Side-chain requirements of a minibinder for a Saccharopolyspora N-acetyltransferase

A surface that mixes hydrocarbon with charge poses a chemical problem: a binder must cover the nonpolar patches without burying polar groups that then lack a partner. This site on a RimJ/RimL family protein N-acetyltransferase from Saccharopolyspora is such a surface, with aromatic rings and proline-rich loops lying among carboxylates and lysines.

Target sequence: MRVRTAVQDDEPELARIVHTAWSPESSVFPRPPLDAPAFTEPVRPEDVLVAVENAHPLGFAKLVPSSLAQPKVGSVTAHVQLIYGCSVAPEHQGRGVGTALLHAIRQESVARGARRITLKVLGSNPRAQALYQRHGYRVEGTLRGELFLQGDYVDDVLMALDLDSGA

Starting minibinder, 84 residues: MNVRLTEEDKKFVKYIARRAVELYKKGASDEEFEKLKEELRDYHLENNSFRLLYFREYLNYLIYYARKGVKEHVKMIYDFVENI

All structures and outcomes described here were predictions, with no affinity measurements behind them. Each design was made from the best one so far, called the template, and compared with it. At the start, the binder's third helix supplied most of the interface, flanked by its second and fourth helices and its N-terminal loop.

1. The edit N48->G, in the loop before helix 3, was predicted to be neutral. The asparagine had rested against target Q70 and K72 and hydrogen-bonded to the K72 backbone, whereas glycine only grazed that region. Those contacts appeared dispensable, and the template was unchanged.

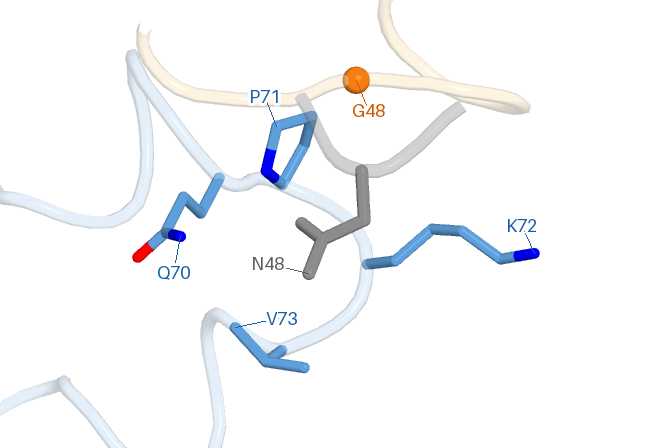
The N48->G edit beside target Q70, P71 and K72, with the old side chain in gray, the new residue in orange and target residues in blue. Each close-up shows one of several predicted models, with close polar atoms joined by dashes; the text counts only contacts that most of the models share.

2. With N60->K in helix 3, the design ranked worse and was set aside. The asparagine had formed a hydrogen bond to the backbone of target E41. A short amide may suit that backbone better than a long, charged chain, but the lysine design could not be placed reliably, so the explanation remained tentative.

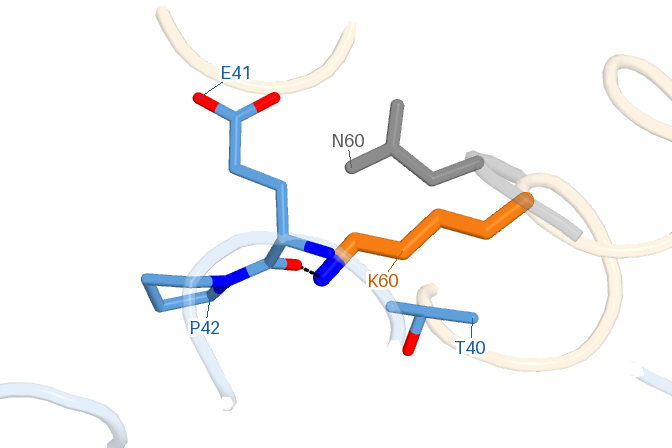
The N60->K edit with target T40, E41 and P42.

3. The edit Y54->Q, also in helix 3, was predicted to be strongly beneficial. Both side chains lay against target F29 and Y84, but their surroundings shifted. Binder S49 gained a backbone hydrogen bond with target A69, binder F50 reached target Y84, and binder R4 paired with target E146, while the losses included the salt bridge from binder K37 to target E41. The slimmer, more flexible glutamine may have let the helix settle better against the two rings. This design became the template.

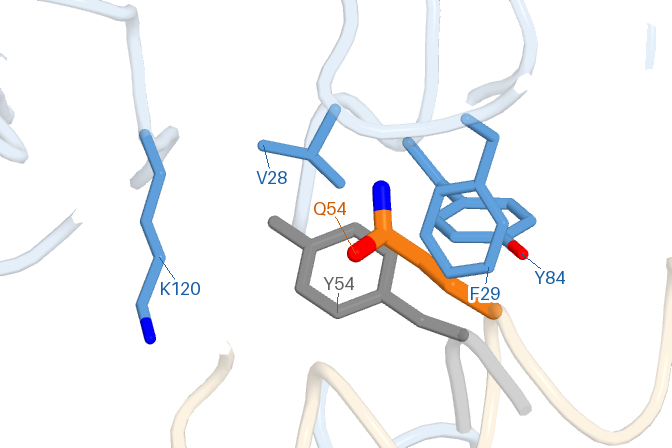
The Y54->Q edit among target V28, F29, Y84 and K120.

4. Further along helix 3, Y64->T ranked far worse and was not kept. The tyrosine had covered target P37, which threonine scarcely reached, and binder R56 lost its salt bridge to target E41. Aromatic faces pair well with proline rings, and a short, beta-branched residue probably could not replace that contact.

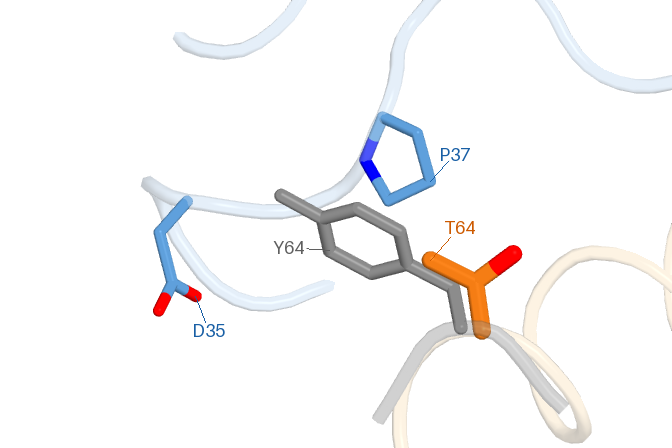
The Y64->T edit with target D35 and P37.

5. Together, the helix 3 edits F50->Y, Q54->W and R56->K were predicted to be harmful. Residue 50 exchanged target Y84 for Q70, tryptophan still met target F29 and Y84, and lysine kept target P42 but lacked the arginine's salt bridge to target E41. The backbone bond between binder S49 and target A69 also disappeared. Renewed bulk at position 54 was a plausible cause, though no edit was isolated, and none was retained.

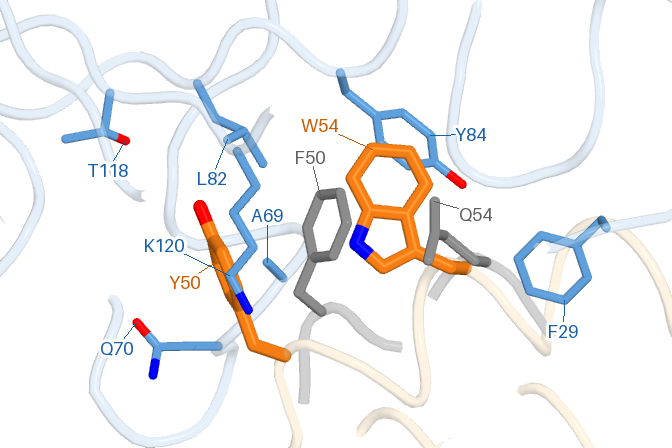
The F50->Y and Q54->W edits among target F29, A69, L82, Y84 and K120.

6. In helix 4, M76->Q was predicted to be harmless. Methionine had touched target P30 and P33, while glutamine found no lasting partner. This nonpolar contact seemed to contribute little, and the template kept its methionine.

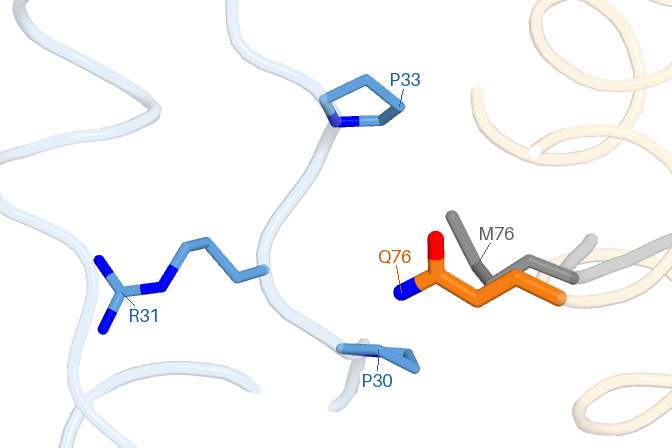
The M76->Q edit near target P30, R31 and P33.

7. At the N-terminus, M1->I ranked level with the template and was not adopted. Neither the template's methionine nor the isoleucine held a persistent contact with the target, consistent with a chain end that tolerated either hydrophobic residue.

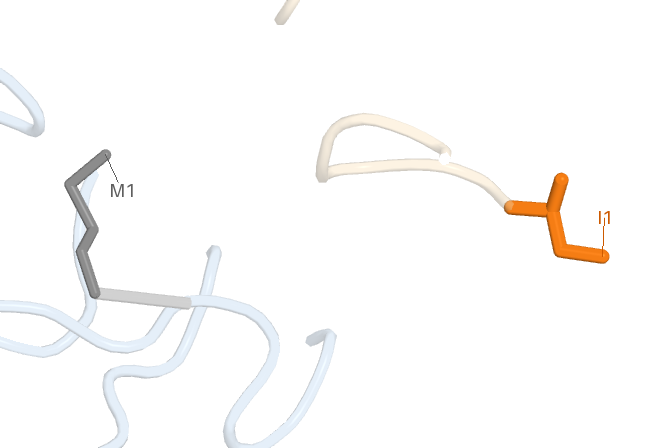
The M1->I edit, with the old binder overlaid on the new pose and no target residue near enough to draw.

8. The prediction for F80->V, in helix 4, was neutral. Phenylalanine had spanned target F29 and P30, whereas valine reached only P30, and binder Y58 lost its hold on that proline. A large ring was apparently not required at position 80. The template stayed as it was.

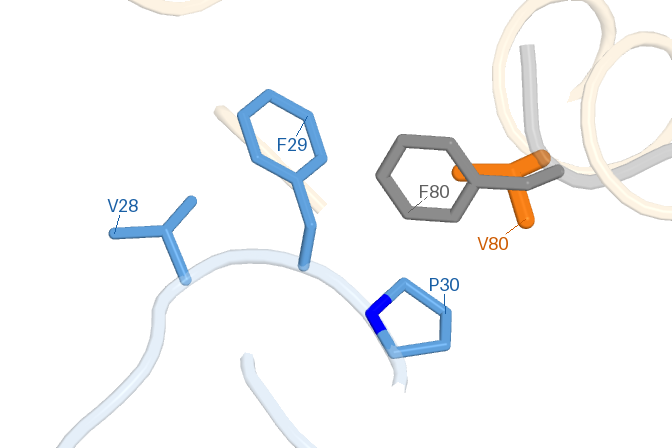
The F80->V edit with target V28, F29 and P30.

9. The edit R4->G, in the N-terminal loop, was predicted to be helpful. It removed a salt bridge with target E146 and left only a glancing contact with target L147. However, binder N2 gained a backbone-to-backbone hydrogen bond with target F148, and binder R51 came against target V28. The freedom of glycine may have allowed the loop to align with the target strand, outweighing the lost ion pair. This design, carrying Q54 and G4, became the template.

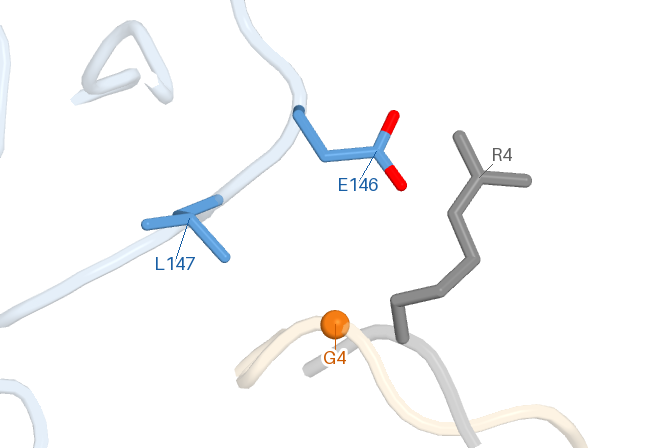
The R4->G edit beside target E146 and L147.

10. In helix 2, L45->Q was predicted to be neutral and was not carried forward. Glutamine lay against target P71 as leucine had, suggesting that its methylene groups offered enough surface for that proline.

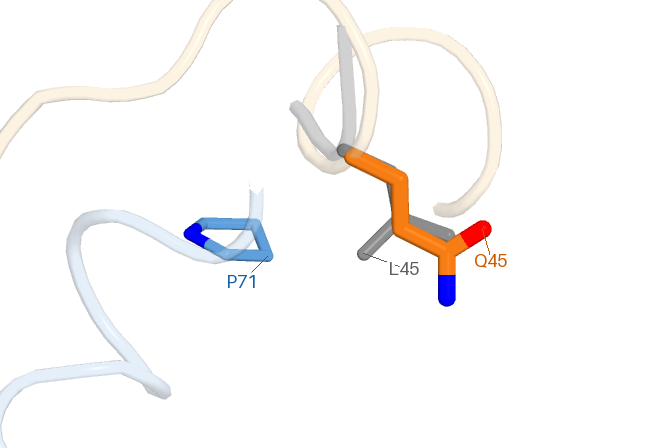
The L45->Q edit with target P71.

11. A design combining N48->W in the loop with R56->K and Y58->L in helix 3 ranked far worse. Tryptophan met target A69, Q70 and K120 but gave up the hydrogen bond to the target K72 backbone. Lysine lost the arginine's contact with target P42, and leucine touched target F29 without the tyrosine's reach to P30. Poorer coverage of these prolines may have mattered, but the penalty could not be assigned to one edit. All three were discarded.

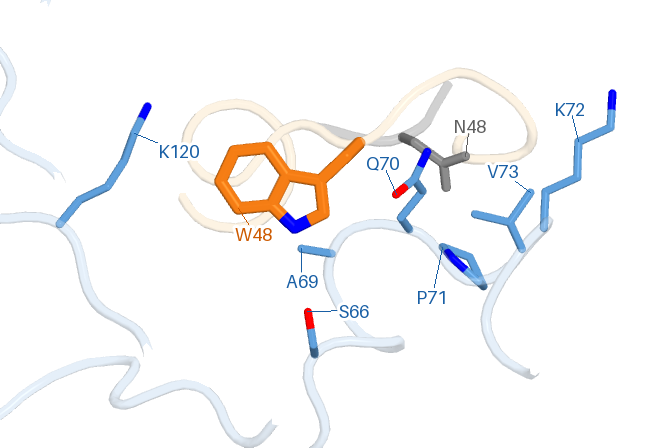
The N48->W edit among target A69, Q70, P71, K72 and K120.

12. Early in helix 3, R51->A was predicted to be harmless. Arginine had touched target V28 and formed a salt bridge with target D156, while also sitting near the positive charge of target K120. Alanine made no stable contact, so the losses of attraction and repulsion may have offset each other. The template retained R51.

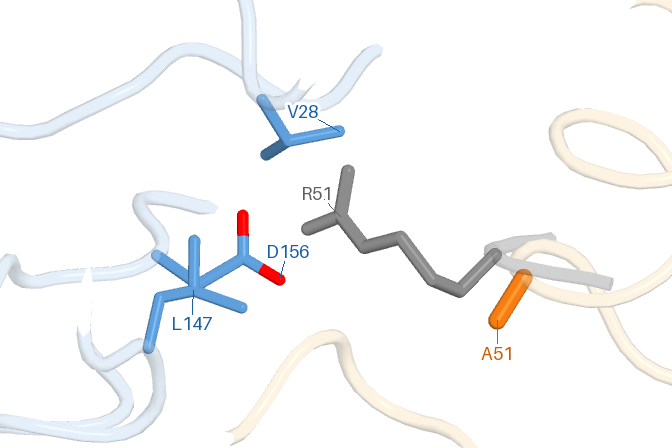
The R51->A edit with target V28, L147 and D156.

13. The loop edit N48->W, joined by R56->S and N60->T in helix 3, was predicted to be deleterious. Tryptophan touched only target P71, and serine did not keep the contact with target P42. Threonine stayed against target T40 but lacked the hydrogen bond to the target E41 backbone. That loss agreed with design 2 in suggesting a role for the asparagine, although the other edits could also have been responsible. The template was unchanged.

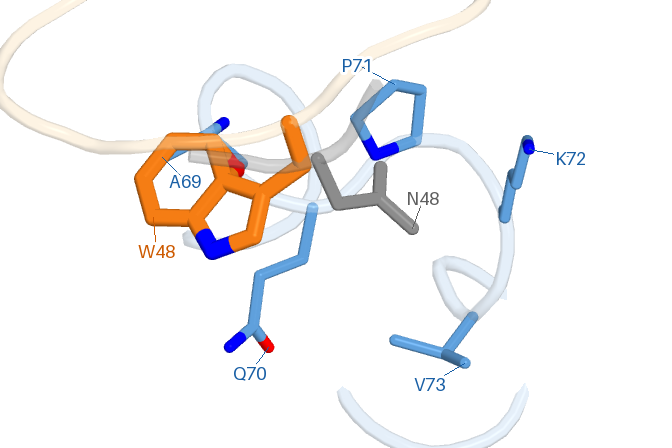
The N48->W edit beside target A69, Q70, P71, K72 and V73.

14. In the middle of helix 3, L53->E, E57->I and Y58->V together ranked far worse and were not kept. The first put a carboxylate among target P42, L68 and Y84, a largely nonpolar setting. The second removed a salt bridge to target K62 and a hydrogen bond to target Y84, and the third lost contact with target P30. Charge and hydrocarbon had probably been mismatched with their surroundings, though each edit's share was unresolved.

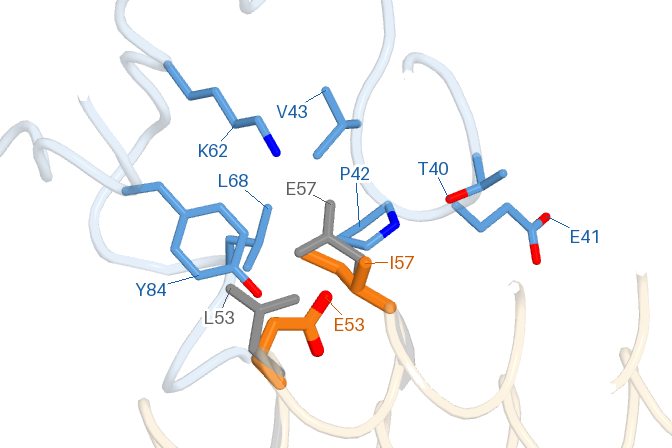
The L53->E and E57->I edits among target P42, K62, L68 and Y84.

15. At the start of helix 3, F50->L was predicted to be neutral. Leucine preserved the contacts with target L82, Y84 and K120 and added target A69, implying that an aliphatic side chain could fill this patch about as well as a ring. F50 remained in the template.

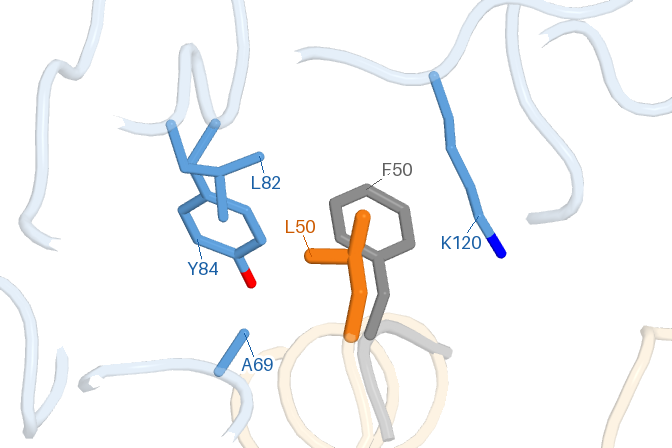
The F50->L edit with target A69, L82, Y84 and K120.

16. The design with N48->G before helix 3, Y65->S within it and V70->K in the following loop ranked better. Glycine only brushed target A69, Q70 and P71, and serine gave up the tyrosine's contact with target P33 and its hydrogen bonds to target D35 and A36. Lysine just reached target D35, whereas valine had had no regular partner. Elsewhere, binder K37 regained its salt bridge with target E41, and the backbone of binder Q54 bonded to target Y84. A positive charge near D35 may have helped, but the local contacts did not readily explain the gain, and N48->G alone had been neutral on an earlier template. All three edits were adopted.

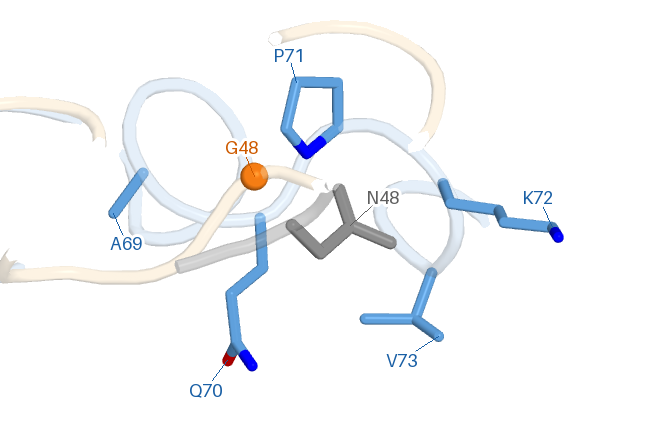
The N48->G edit with target A69, Q70, P71 and K72.

Design 16 was the best overall. It carried R4->G, N48->G, Y54->Q, Y65->S and V70->K, ranked far better than the start, and had a confidently predicted interface.

Final sequence: MNVGLTEEDKKFVKYIARRAVELYKKGASDEEFEKLKEELRDYHLENGSFRLLQFREYLNYLIYSARKGKKEHVKMIYDFVENI

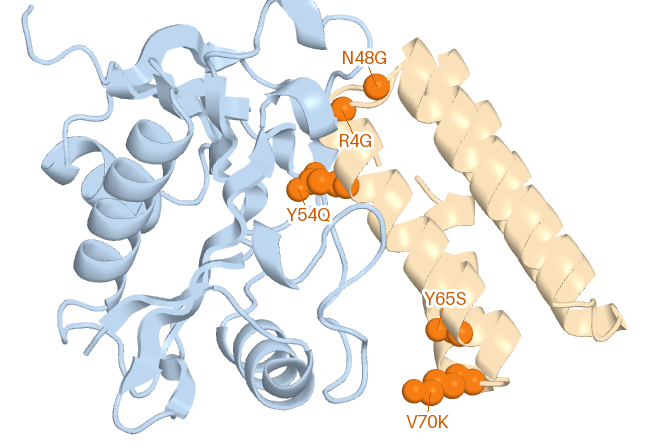
The whole final complex, with the target in pale blue, the binder in pale orange and the side chains that differ from the start as orange spheres.

The predictions favored an interface carried by binder helix 3. The clearest single-edit preferences were glutamine over tyrosine at position 54, against target F29 and Y84; tyrosine over threonine at 64, on target P37; and asparagine over lysine at 60, beside the target E41 backbone. Combined edits suggested, less securely, a nonpolar residue at 53, a carboxylate at 57 for target K62 and Y84, an aromatic ring at 58 across target F29 and P30, and arginine at 56 against target P42.

Around this core, the predictions favored backbone pairing with target A69 and F148, the latter accompanying glycine at binder position 4. Binder position 50 accepted either phenylalanine or leucine, and positions 1, 45, 51, 76 and 80 tolerated the replacements tried, as 48 tolerated glycine. The changes to avoid, on this computed evidence, were a large aromatic residue at 54, loss of the ring at 64 or the amide at 60, and combinations that put tryptophan at 48, shortened 56 or 58, or reversed the polarity of 53 and 57.